The target was the putative mRNA interferase YoeB: MEIEFHADALSDREYWMKSGNKIIQKKIGELIIAIGKDPFNGIGKPEPLKYQYTGLWSRRINKEHRLIYKVEENLIKIYSMKGHYY

The starting binder was a nanobody: EVQLVESGGGVVQPGGSLRLSCAASGFTIEDYWLYWYRQAAGIERELIASIGIRDKTYYVDSVKGRFTISRDNSENTMYLQMNSLRAEDTGLYYCATPDPRSRRGRDVWGQGTLVTVSS

Predicted complex (target, then binder):
């Protein structure tokens, strides 16, 4: 399973690295590993998104932040790892 | 119907510039992650630039500093400004975005626009 990071996600990763928030950094790493093992089940309460984001998935980083991703046959696209989307 | 249409490709000399356009219809680009891919002959498509819903941008190292991705929400169009073009930039350029109607998570792709950098 290959992972492709997109612009918002890369910016968010840099933000978290510079913030020094080790708890969020660790959680994001755990979520990415879990997505690679099983994109649809596991930690972070994976949920399909609806409406304009149908076809995308969300996992919880914490109360305020979500990891947004898309599942393809042999590829996971990561779009965001900061903020909350509905 | 959701569509993306690329335009602006052509033949240019090394060191030249081109501006590619990606016009969207059937949805508004304001709320979507948008990206440019490039495919050279005999090679798989590669992501070269991305612009997010928060307008953050990403470029692969080989184009960083030479290419600029942008979008104009009022024209529902994404752009790729390509400067200091090199022979290695030759290829078919595609824009793409997540398909808002696909439960299976497919992307919407254009047909591509050909860029040829040759003397």
């Amino acid at each position: 399973m290959e992972i492709e990071f997109h612009a918002d996600a890369l910016s968010d990763r840099e933000y978290w690295m510079k913030s020094g928030n080790k708890i969020i950094q660790k959680k994001i790493g755990e979520l990415i590993i879990a997505i690679g093992k099983d994109p649809f089940n596991g930690i972070g309460k994976p949920e399909p998104l609806k409406y304009q984001y149908t076809g995308l998935w969300s996992r919880r980083i914490n109360k305020e932040h979500r990891l947004i991703y898309k599942v393809e046959e042999n590829l996971i696209k990561i779009y965001s790892m900061k903020g909350h989307y509905y | 119907e959701v569509q993306l249409v690329e335009s602006g490709g052509g033949v240019v000399q090394p060191g030249g510039s081109l501006r590619l356009s990606c016009a969207a219809s059937g949805f508004t680009i304001e709320d979507y992650w948008l990206y440019w891919y490039r495919q050279a002959a005999g090679i798989e498509r590669e992501l070269i630039a991305s612009i997010g819903i928060r307008d953050k941008t990403y470029y692969v190292d080989s184009v960083k500093g030479r290419f600029t991705i942008s979008r104009d929400n009022s024209e529902n169009t994404m752009y790729l400004q390509m400067n200091s073009l090199r022979a290695e930039d030759t290829g078919l350029y595609y824009c793409a975005t997540p398909d808002p109607r696909s439960r299976r998570g497919r992307d919407v792709w254009g047909q591509g626009t050909l860029v040829t950098v040759s003397s």

The site spanned the target's helix from Ala7 to Asp12, the adjacent His6, strands bearing Glu4, Lys70, Lys77 and Tyr79, and loops around Tyr53 and Tyr85. Initially, the nanobody's CDR1 lay against target Tyr53 and Tyr79, CDR2 followed the helix, and CDR3 met the two lysines. Residues are numbered sequentially along each chain, without an antibody scheme, and belong to the binder unless assigned to the target. All structures, and all verdicts on whether a mutation helped, hurt or preserved binding, were computed rather than measured.

The first variant, W33Y+R106D, was predicted to be severely damaging relative to the starting template. Trp33 had hydrogen-bonded to target Asp8 and nestled against target Tyr53, Leu56 and Tyr79, while the Arg106 backbone bonded to target Lys70. The variant could not be placed reliably, leaving its contacts unknown.

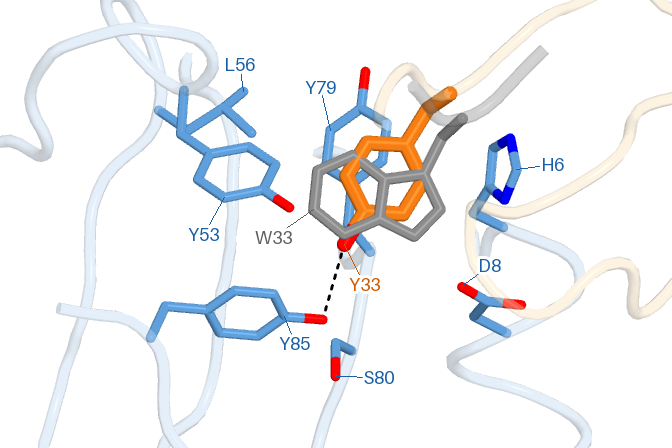
W33Y near target Asp8 and Tyr79, with the old side chain gray, the new one orange and target residues blue. The close-ups each come from a single predicted structure, whose polar contacts are dashed; the text goes by what most predictions agree on, which may be fewer bonds.

With K56N+R103K, predicted affinity increased. Lys56 had simply rested against the helix, whereas the shorter Asn56 hydrogen-bonded to target Asp8 and Ser11. That amide probably explained the gain, since Arg103 had only grazed the target and Lys103 made no lasting contact. This variant became the template.

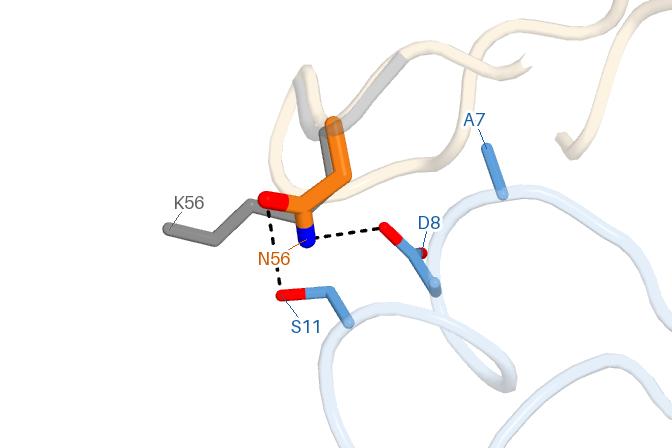
K56N beside target Ala7, Asp8 and Ser11.

D31N+Y32S was predicted to be advantageous. Asn31 packed against target Tyr53 in place of a backbone hydrogen bond, and Ser32 gave up the tyrosine's contacts with target Gln52. Although Tyr37 lost its hydrogen bonds, new ones joined Trp33 to the backbone of target Tyr79 and the Leu34 backbone to target His6, suggesting a better-seated CDR1. Both mutations were kept.

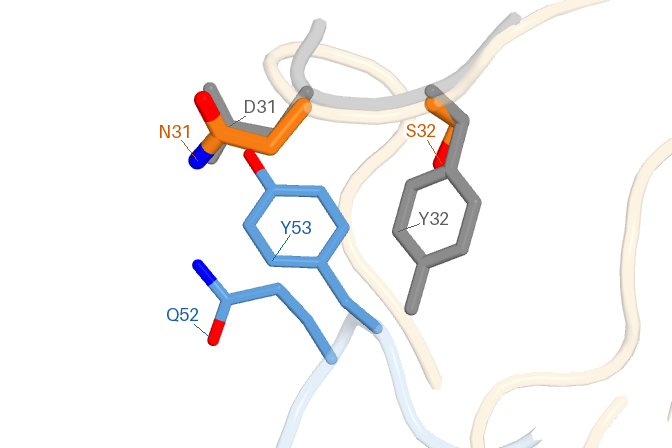
D31N+Y32S beside target Gln52 and Tyr53.

Predicted binding was weaker with I53H+T57M. His53 preserved the backbone bond to target Asp8 and added contacts with target Tyr53 and Tyr85, while residue 57 remained peripheral. Trp33 traded target Ile68 for target Tyr85, but the contacts did not clearly explain the decline.

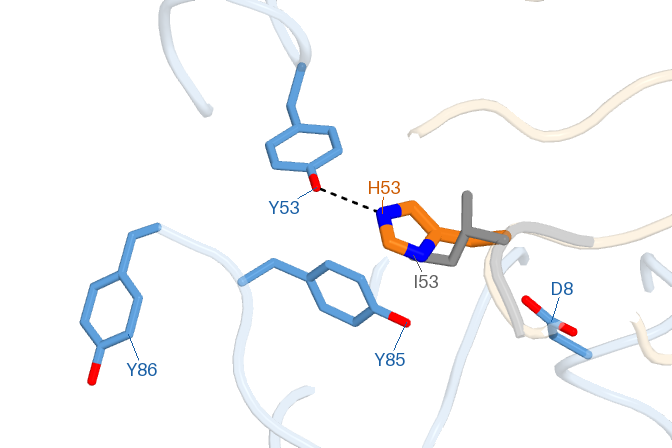
I53H among target Asp8, Tyr53 and Tyr85.

G52N+R54E sharply decreased predicted affinity and yielded no trustworthy pose. Arg54 had formed a salt bridge with target Asp12 and lain against target Asp8, so glutamate there would probably be repelled. Asparagine may also have crowded the helix where Gly52 had skimmed it.

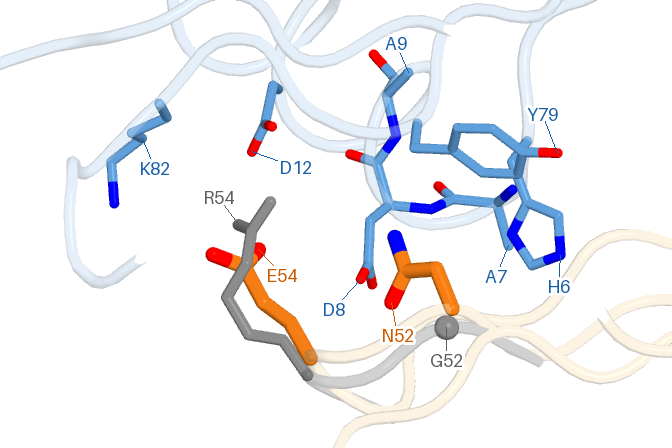
G52N+R54E laid onto the template's pose, near target Asp8 and Asp12.

Y35H+G52N was predicted to destabilize the complex greatly, and no dependable binding mode emerged. Tyr35 had packed against target His6 and Tyr79, which a smaller ring might reach less well. The recurrence of G52N cast suspicion on it without isolating it.

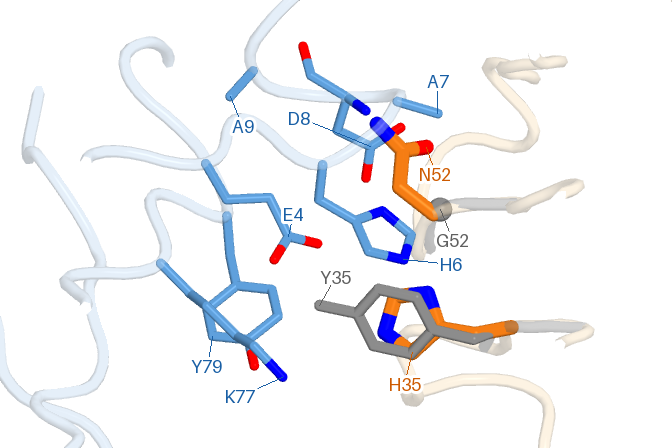
Y35H+G52N laid onto the template's pose, near target His6 and Tyr79.

For I53K+G105N, predicted affinity decreased. Lys53 reached target Tyr53 and Tyr86, while the backbone bond to target Lys70 passed from residue 105 to Arg106. Trp33, Leu34 and Ser50 all lost contact with target His6, which may have outweighed the new packing.

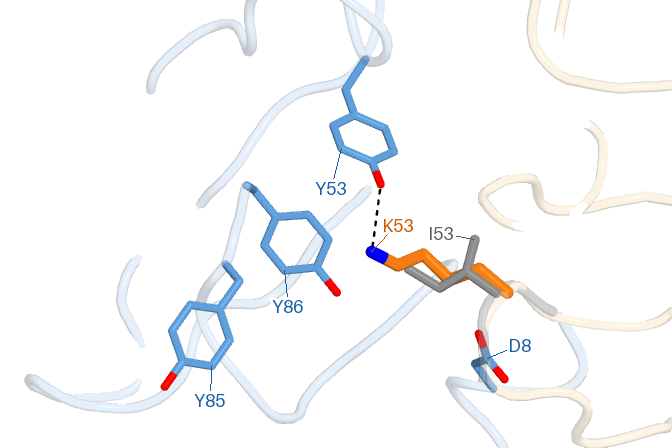
I53K near target Asp8, Tyr53 and Tyr86.

S50M+G52A gave far weaker predicted binding, with no reliable placement. Ser50 had sat against target His6, and Gly52 close to the start of the helix. Both mutations added bulk where there was probably little room.

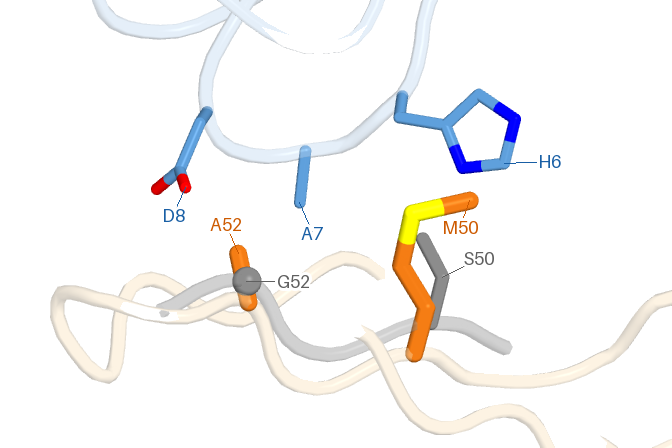
S50M+G52A beside target His6, Ala7 and Asp8.

W33Y+K103R was predicted to be tolerated, and the template stayed as it was. Tyr33 retained packing against target Tyr53, Leu56 and Tyr79 but replaced tryptophan's hydrogen bonds with one to target Tyr86. Residue 103 touched target Thr54 either way. New bonds from Asn31 to target Tyr53 and Tyr37 to target Glu4 may have compensated for the smaller ring.

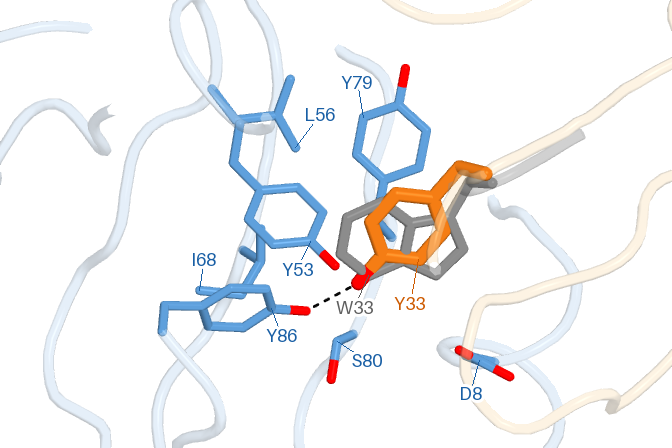
W33Y among target Tyr53, Leu56, Tyr79 and Tyr86.

With W33Y+N56R, predicted affinity fell steeply, and the pose was uncertain. The mutations removed two side chains that had hydrogen-bonded to target Asp8. Because Tyr33 had just been tolerated on this template, a long arginine at Asn56's snug helix contact was the likelier cause, alone or in combination.

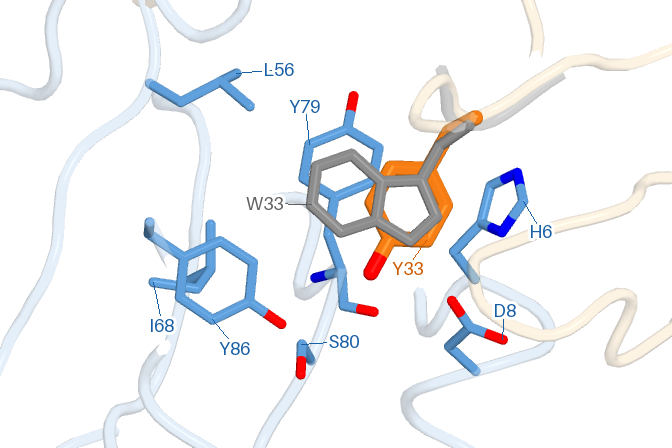
W33Y laid onto the template's pose, near target Asp8, Leu56 and Tyr79.

N31L+S50T left predicted binding about the same and was not adopted. Residue 31 moved its packing from target Tyr53 to target Gln52. Thr50 touched target His6 as serine had, suggesting room for an extra methyl group.

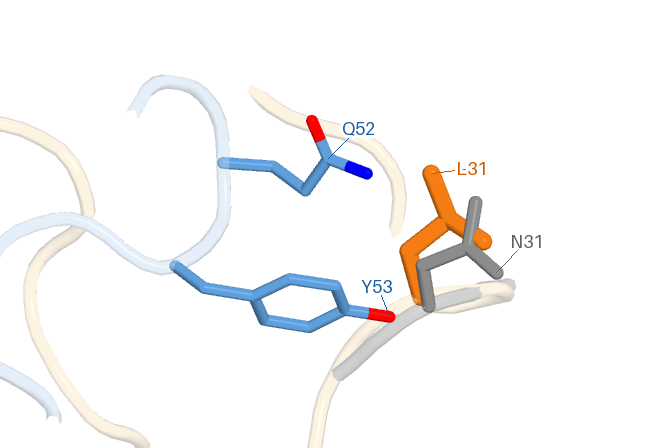
N31L beside target Gln52 and Tyr53.

W33M+G52E was predicted to be highly damaging. Met33 retained only the packing against target Leu56 and Tyr79, without the indole's hydrogen bonds, while Glu52 brought a negative charge against target Asp8. The binder shifted and lost contacts with target His6.

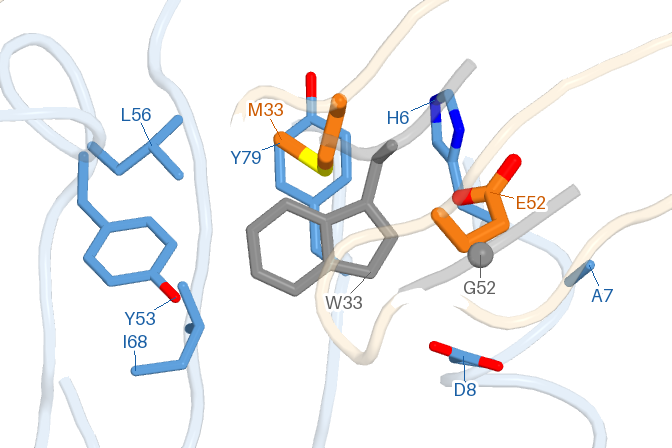
W33M+G52E near target Ala7, Asp8, Leu56 and Tyr79.

G52R+G105L made predicted binding much weaker. In a different pose, Arg52 formed salt bridges with target Asp8 and Asp12, and Leu105 lay against target residues including Phe5 and Tyr79 instead of bonding to target Lys70. These attractive-looking contacts apparently could not replace the arrangement the glycines had allowed.

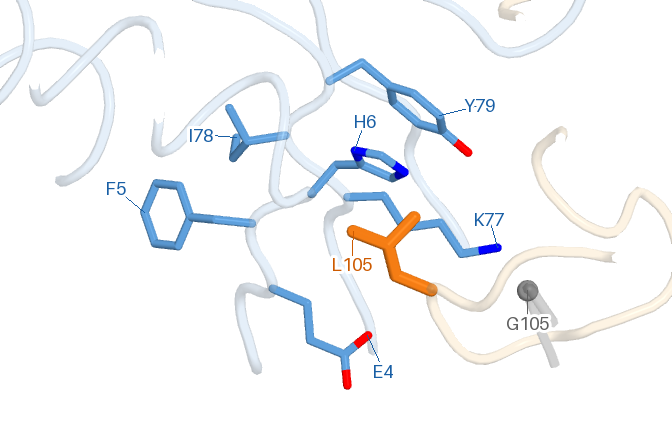
G105L near target Phe5, His6 and Tyr79, with the old binder laid onto the new pose.

A large decrease in predicted affinity followed R54S+D55S. Ser54 lost arginine's salt bridge to target Asp12 and its hydrogen bonds to target Asp8 and Ser80. Residue 55 hardly met the target in either form, so losing Arg54 probably mattered more.

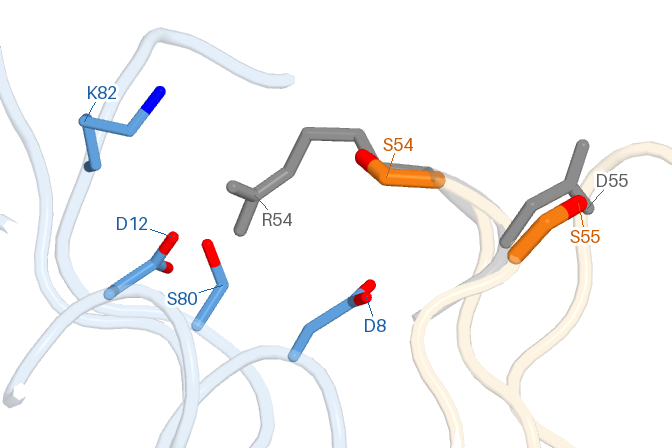
R54S+D55S near target Asp8, Asp12 and Ser80.

S50R+D55K was predicted to be strongly destabilizing and produced no credible pose. Asp55 had been marginal to the interface, whereas Ser50 lay directly against target His6, where arginine was plausibly too large.

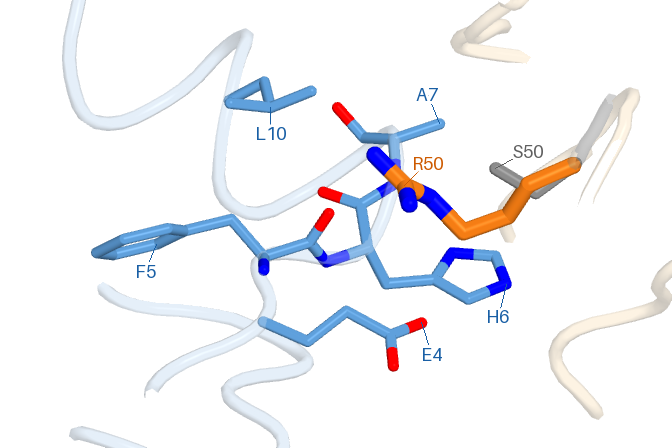
S50R laid onto the template's pose, near target Glu4, His6 and Ala7.

D55K+P98S was predicted to stabilize the complex. Ser98 exchanged proline's packing against target Leu56 and Tyr79 for a hydrogen bond to target Lys70, and Asn31 gained one to target Tyr53. Lys55 only brushed target Asp8, though its charge may have suited the acidic helix. Both mutations entered the template, and the result pointed to S50R as the preceding variant's liability.

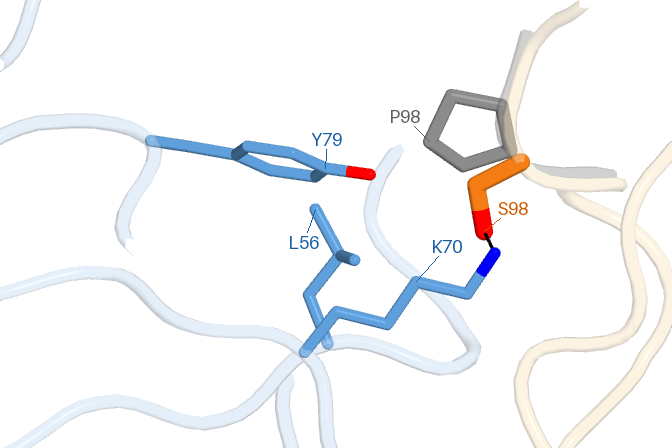
P98S among target Leu56, Lys70 and Tyr79.

With W33V+I53M, predicted binding was far weaker and the binder's position unresolved. Valine could hardly fill Trp33's broad pocket or supply its hydrogen bonds, although replacing Ile53, which had leaned on target Tyr85, may have contributed.

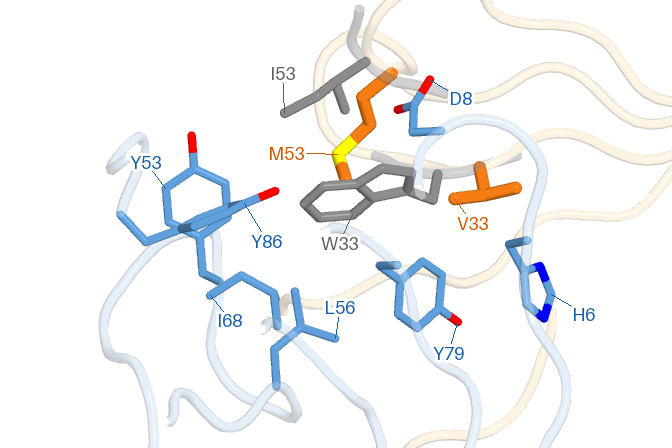
W33V+I53M near target Asp8, Tyr53 and Tyr79.

W33Y+N56S greatly decreased predicted affinity. Ser56 maintained the hydrogen bonds to target Asp8 and Ser11, but Tyr33 lost tryptophan's bonds and its reach to target His6, Tyr53 and Tyr85. Leu34 and Ser50 also parted from target His6, suggesting a wider loosening.

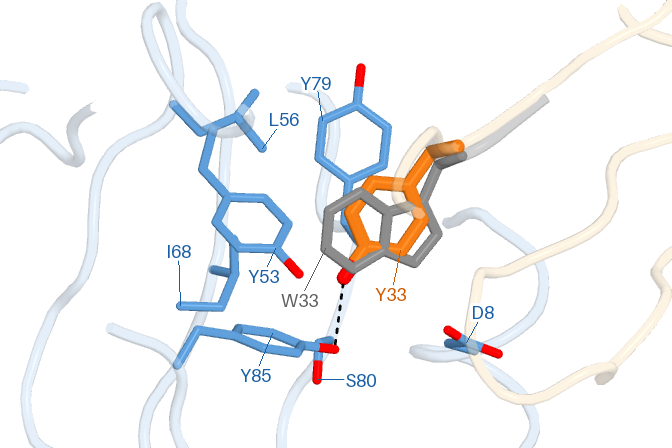
W33Y among target Asp8, Leu56, Tyr79 and Tyr85.

W33Y+K103P was predicted to be very damaging. Tyr33 bonded to target Tyr86 but covered less of the pocket, Pro103 lost lysine's contact with target Thr54, and contacts with target His6 were lost again. Proline may also have constrained CDR3, so neither mutation could be blamed alone.

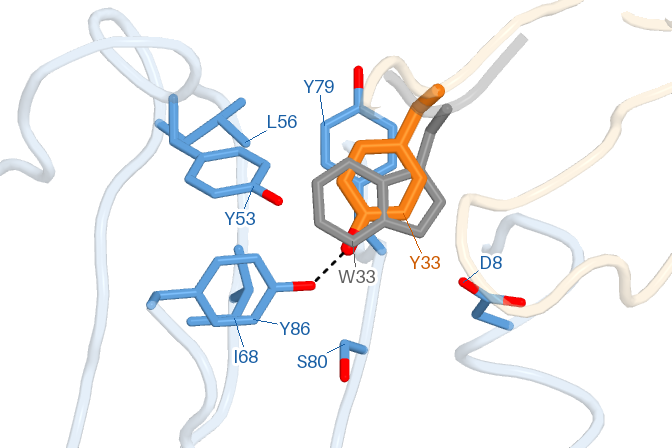
W33Y near target Asp8, Leu56, Tyr79 and Tyr86.

The best design overall carried D31N+Y32S+D55K+K56N+P98S+R103K, with a confidently modelled interface and far stronger predicted binding than the start: EVQLVESGGGVVQPGGSLRLSCAASGFTIENSWLYWYRQAAGIERELIASIGIRKNTYYVDSVKGRFTISRDNSENTMYLQMNSLRAEDTGLYYCATSDPRSKRGRDVWGQGTLVTVSS

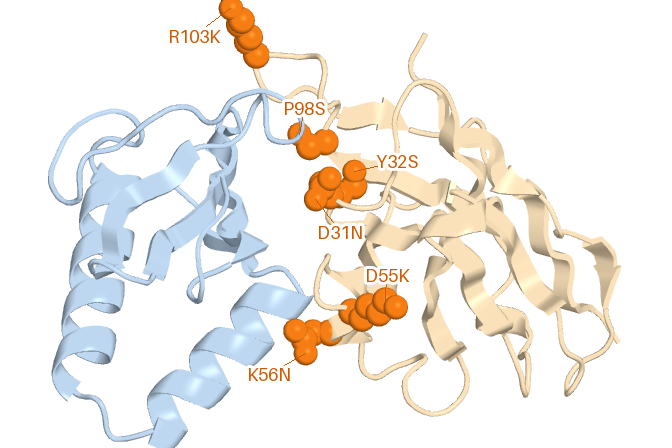
The final complex, with the target pale blue, the binder pale orange and side chains that differ from the start as orange spheres.

The predictions favored a binder built around Trp33, Arg54 and Asn56, all meeting target Asp8. Tryptophan supplied both a broad ring for the tyrosine-rich pocket and a hydrogen-bond donor; tyrosine substituted adequately in only one pairing. Position 54 suited a long, positive side chain reaching target Asp12, and position 56 a short, polar one bonding to target Asp8 and Ser11. Around this core, the favored design held target Tyr53 through Asn31, target His6 through Leu34, Tyr35 and a small residue at 50, and target Lys70 through Ser98, the Gly105 backbone and acidic Asp107.

Because mutations came in pairs, individual preferences remained inferences. Within that limit, the predictions argued against replacing Gly52, placing long side chains at 50 or 56, removing the aromatic ring at 33 or the positive charge at 54, and exchanging Ile53. They also disfavored new contacts gained at the cost of the established pose.